Student: The target is a muconolactone isomerase domain-containing protein from unclassified Ignavibacteria.

Target sequence: MDMKEFMATISLPEVISEEYIERIPAQKEYIGKLVSQKKITSYALSSDKTKLWRTFSVNSKEEIRELLLEFPLYLCMDIEIDGLLFHENTKLLFPQLFFN

Starting nanobody sequence: EVQLVESGGGLVQPGGSLRLSCTTSTSIDNLDIFGWYRQAPGKQRELVASISFLGKTNYADSMKGRFTISRDNARNTVFLEMNNLTTEDTAVYYCNALSFFGFASLSLYWGQGTQVTVSS

Tutor: Every structure and binding outcome here is a computed prediction, with no laboratory measurement behind it.

Student: What does F53W/L54E do in the binder's CDR2?

Tutor: It is predicted to impair binding. W53 rests against target D48 and K49 as F53 does, but E54 replaces a peripheral leucine with a negative charge near target E14 and D48. Repulsion is a plausible cause, though binder S105 also loses its hydrogen bond to target R54.

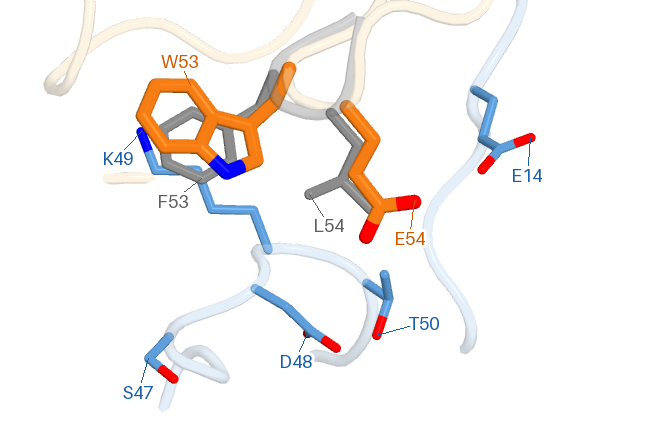
F53W/L54E beside target E14, S47, D48, K49 and T50, with old side chains gray, new ones orange and target residues blue. In every panel, a dashed line is a polar contact in that particular model; the text follows the consensus of the predictions, so the two can differ.

Student: How about D29S/S52T, in CDR1 and CDR2?

Tutor: Computed binding is about the same. S29 keeps the backbone hydrogen bond to target K49, and T52, another small hydroxyl residue, still sits against target E14. Binder I33 and Y37 add contacts with target I16 to no evident benefit, so the starting design remains the baseline.

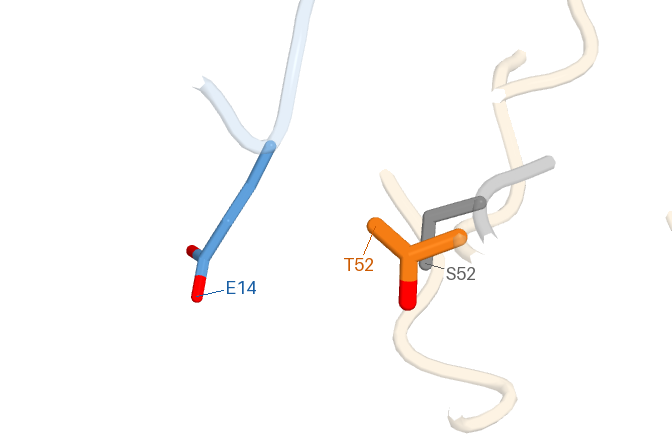
S52T next to target E14.

Student: What happens with F101I/S105L in CDR3?

Tutor: That is a predicted loss. F101 lies against target L45 and S105 hydrogen-bonds to target R54, whereas neither replacement holds a stable contact. Isoleucine may lack the ring's reach, and leucine has no hydroxyl to offer.

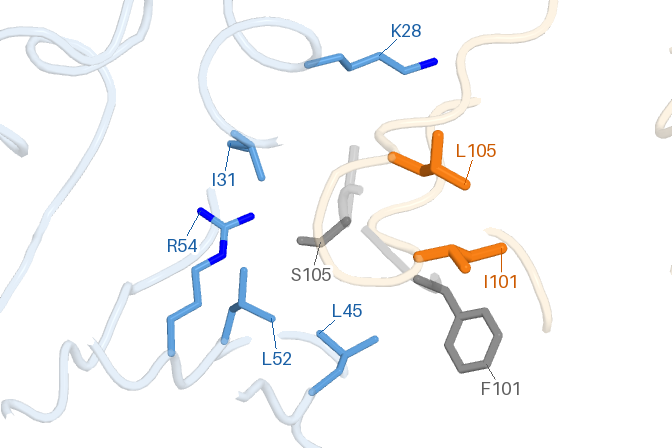
F101I/S105L with target K28, I31, L45, L52 and R54.

Student: And N58Y/F101D?

Tutor: Computed binding goes down. In CDR2, Y58 meets target V15 as the asparagine does, but D101 gives up the contact with target L45. A carboxylate probably suits that nonpolar neighbor poorly, although either substitution could contribute.

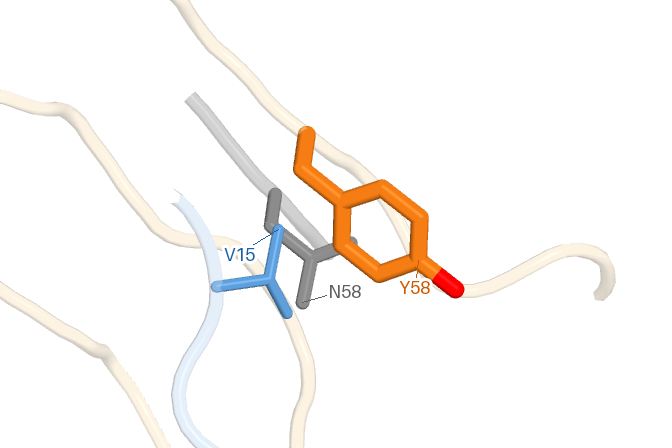
N58Y beside target V15.

Student: How does F103L/L106D fare in CDR3?

Tutor: It comes out far behind in the prediction, with no reliable placement on the target. In the baseline, F103 touches target V35 and makes a backbone hydrogen bond to target Y43, while L106 lies on target helix residues I24 and Q27. Burying a charge against I24 could be costly, but this pair cannot separate the substitutions.

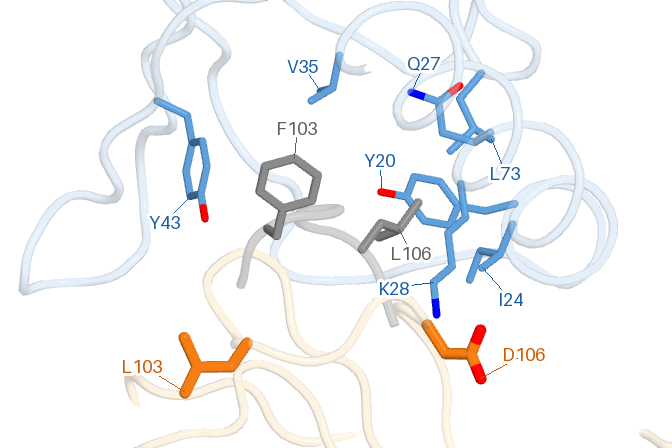
F103L/L106D overlaid on the baseline pose, with target Y20, I24, Q27, K28, V35, Y43 and L73.

Student: What about I33V/N58D, in CDR1 and CDR2?

Tutor: This mutant is predicted to bind much worse, and its position is uncertain. Baseline I33 and N58 touch target E14 and V15, respectively. Shortening one side chain and making the other negative beside that acidic loop may both hurt.

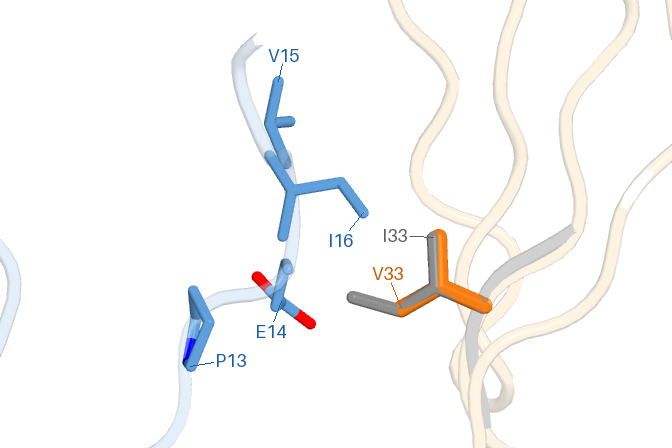
I33V superimposed on the baseline pose, with target P13, E14, V15 and I16.

Student: What comes of N96T/S105T in CDR3?

Tutor: A large predicted loss. Baseline N96 only grazes target I21, and S105 hydrogen-bonds to target R54. Threonine keeps serine's hydroxyl, but its branching might disturb the loop at either position. Without a trustworthy bound structure, the contacts leave this unexplained.

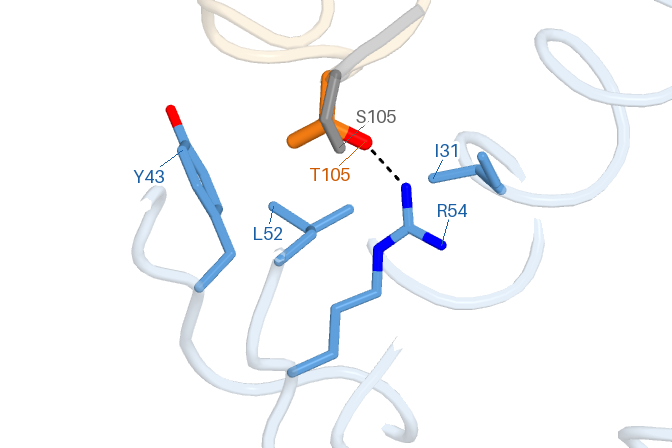
S105T among target I31, Y43, L52 and R54.

Student: And F103L/S105A?

Tutor: It is predicted to improve binding and becomes the baseline. L103 rests on target Y43 instead of V35, and its backbone hydrogen bond moves from target Y43 to R54. A105 trades serine's bond to R54 for nonpolar contact with target L52. Binder L106 also reaches target Y20, and binder W110 reaches target I21.

The loop seems to reseat with smaller side chains, though neither substitution earns the credit alone. Since F103L is tolerated here, L106D becomes the likelier cause of the earlier loss.

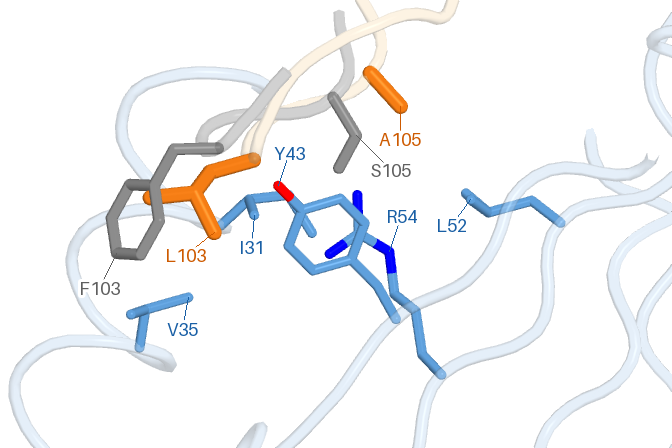
F103L/S105A with target I31, V35, Y43, L52 and R54.

Student: What does F100A/L106F do in the same loop?

Tutor: Computed binding drops sharply, leaving no dependable pose. Baseline F100 covers target L12, P13 and L45, a hydrophobic patch that alanine probably cannot fill. L106 fits against target Y20, I24 and Q27, where a rigid ring may be too bulky.

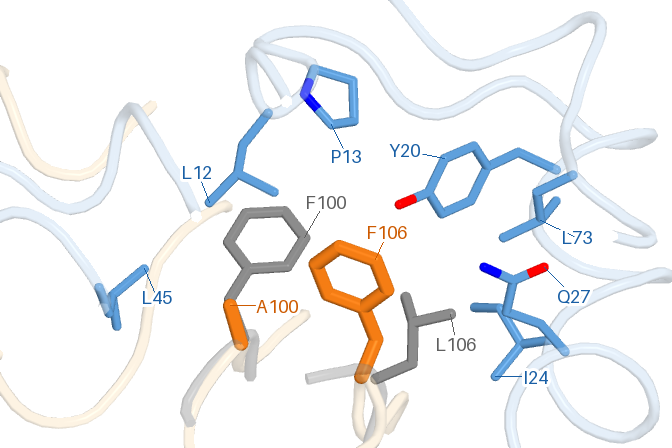
F100A/L106F with target L12, P13, Y20, I24, Q27, L45 and L73.

Student: How about I33Y/L54K?

Tutor: It comes out behind in the prediction. Y33 keeps the contact with target E14, adds I16 and hydrogen-bonds to the target's P13 backbone, while K54 settles against target T50. However, binder framework residue R45 loses its salt bridge to target E18, and binder Y37 leaves target I21. The local additions may come at the expense of the wider fit.

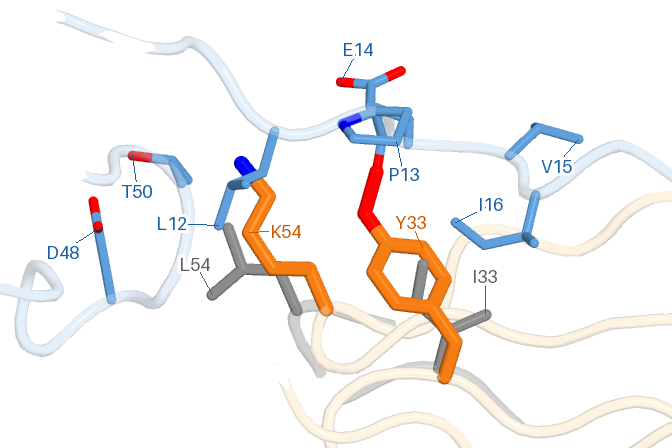
I33Y/L54K beside target L12 through I16, D48 and T50.

Student: What about S52K/S107D, in CDR2 and CDR3?

Tutor: The mutant is predicted to bind worse. D107 turns a glancing contact with target K28 into a salt bridge, but K52 loses serine's hydrogen bond to target E14 while still touching it. Exposed salt bridges often add little, and lysine may fit awkwardly in a serine's place.

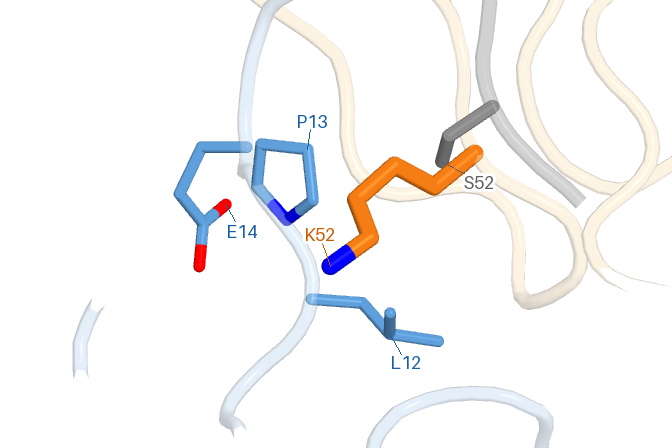
S52K near target L12, P13 and E14.

Student: And N58M/L106M?

Tutor: Computed binding falls. M58 still touches target V15, and M106 keeps leucine's partners while adding contact and a backbone hydrogen bond with target K28. Target E14 loses its hydrogen bond with binder S52 but gains a salt bridge with binder K56. These contacts offer no clear explanation.

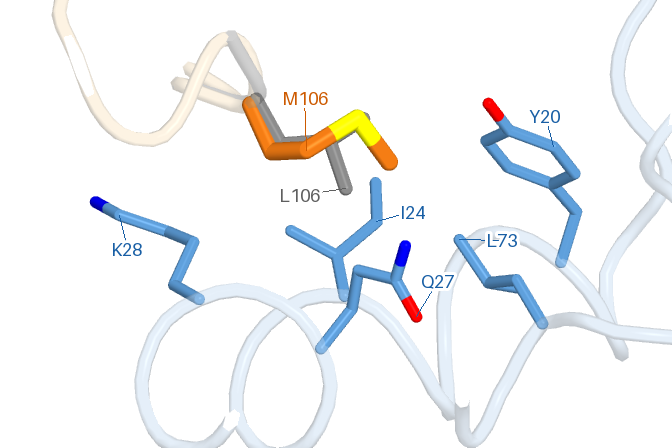
L106M with target Y20, I24, Q27, K28 and L73.

Student: Where does D29Y/N58V land?

Tutor: Roughly level in the prediction, so the baseline stays. Y29 preserves the backbone hydrogen bond to target K49, and V58 the contact with target V15. A bond through the backbone can plausibly survive quite different side chains, as with D29S.

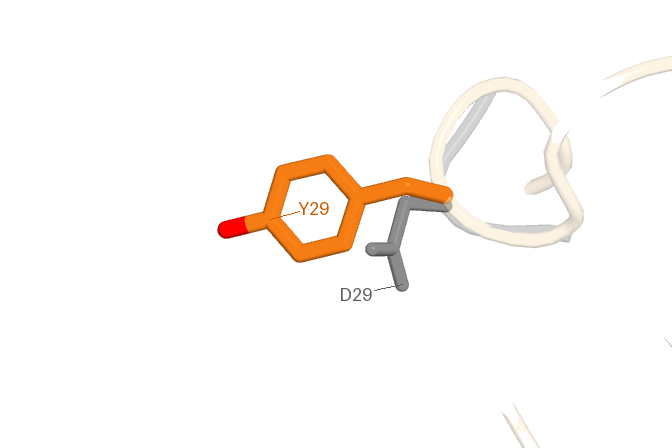
D29Y, with no target residue near enough to draw.

Student: What happens with A104G/L106P in CDR3?

Tutor: It gives a large predicted gain and is carried forward as the baseline. G104 keeps the backbone hydrogen bond to target R54 but leaves target K28, which binder A105 now touches. P106 retains target I24 and Q27 and lets go of Y20. Elsewhere, binder K56 gains a salt bridge to target E14, while binder D32 loses its bridge to target K49.

Glycine permits unusual backbone angles and proline restricts them, so together they may favor a loop shape that suits the helix. Their separate effects are unknown.

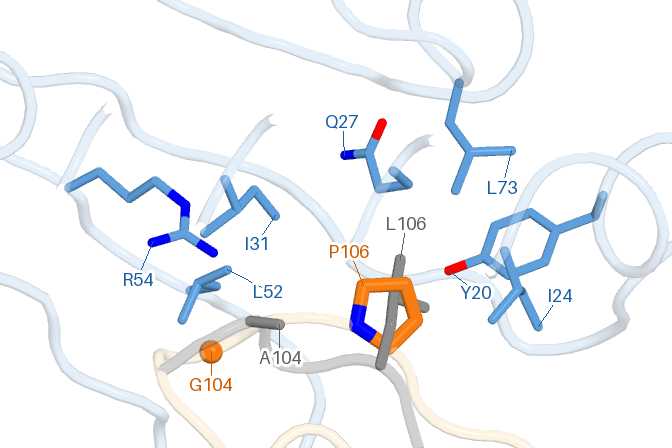
A104G/L106P with target Y20, I24, Q27, I31, L52, R54 and L73.

Student: How does D29Q/F53R do?

Tutor: It is predicted to impair binding. Q29 loses the backbone hydrogen bond to target K49, though binder N30 picks one up. R53 hydrogen-bonds to the target's S47 backbone, but gives up phenylalanine's contact with target D48 and puts positive charge beside K49, which may repel it.

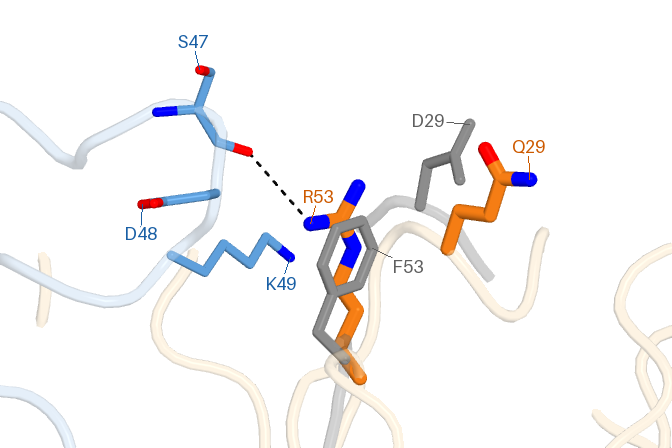
D29Q/F53R near target S47, D48 and K49.

Student: What about I33Y/K56N?

Tutor: That brings a predicted loss. I33 spans target P13, E14 and V15, whereas Y33 touches target I16 instead. In CDR2, N56 replaces lysine's salt bridge to target E14 with a hydrogen bond. Both changes plausibly loosen the hold on this target loop.

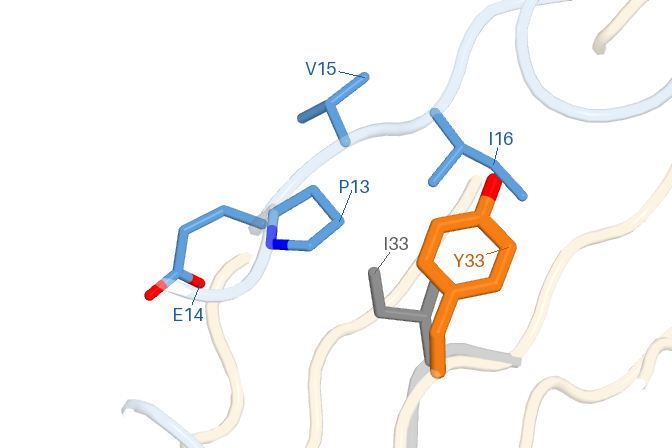
I33Y beside target P13, E14, V15 and I16.

Student: And L103F/L108W in CDR3?

Tutor: Computed binding goes down steeply, and no credible pose emerges. Baseline L103 rests on target Y43, and L108 on target I21 and I24. Larger aromatics may crowd these sites, although the starting design accommodates F103, so tryptophan or the altered loop may be what matters.

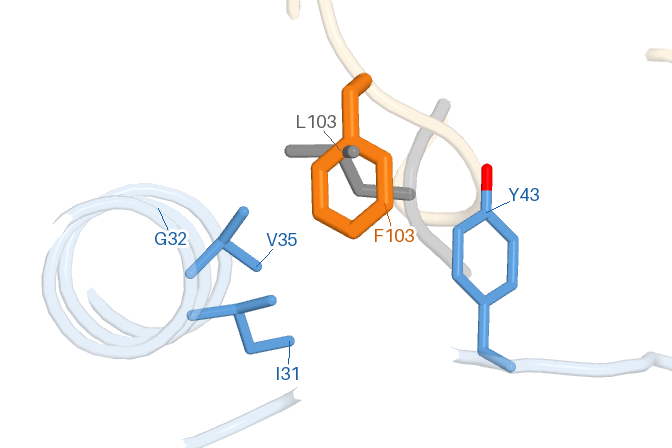
L103F with target I31, G32, V35 and Y43.

Student: Which design is best overall?

Tutor: The one carrying F103L/A104G/S105A/L106P, which is predicted to bind far better than the start, with a confidently modelled interface.

Final sequence: EVQLVESGGGLVQPGGSLRLSCTTSTSIDNLDIFGWYRQAPGKQRELVASISFLGKTNYADSMKGRFTISRDNARNTVFLEMNNLTTEDTAVYYCNALSFFGLGAPSLYWGQGTQVTVSS

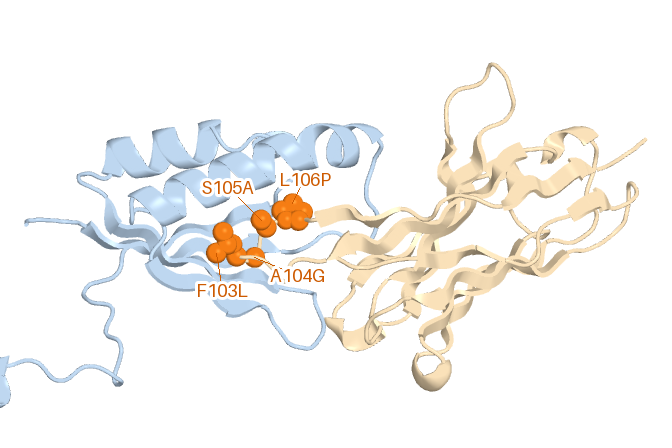
The final complex, with the target pale blue, the binder pale orange and the side chains changed by F103L/A104G/S105A/L106P as orange spheres.

Student: So what does this target want from a binder?

Tutor: The predictions favor a compact, mostly nonpolar CDR3. Aromatic F100 covers target L12 and L45, L103 lies on target Y43, and L103 and G104 make backbone hydrogen bonds to target R54. Small A105, cyclic P106 and aliphatic L108 follow the target helix along I21, I24, Q27, K28 and I31, while S107 hydrogen-bonds to target K28.

Outside CDR3, they favor aliphatic I33 against target P13 to V15, uncharged F53 against target D48 and K49, and positive R45 and K56 opposite target E18 and E14. Binder position 29 tolerates serine or tyrosine, and 58 tolerates valine.

They argue against acidic residues at binder positions 54, 58, 101 and 106, extra bulk at 33, 105, 106 and 108, and removing the rings at 100 and 101. Every mutant pairs substitutions, so these preferences for individual positions remain inferences.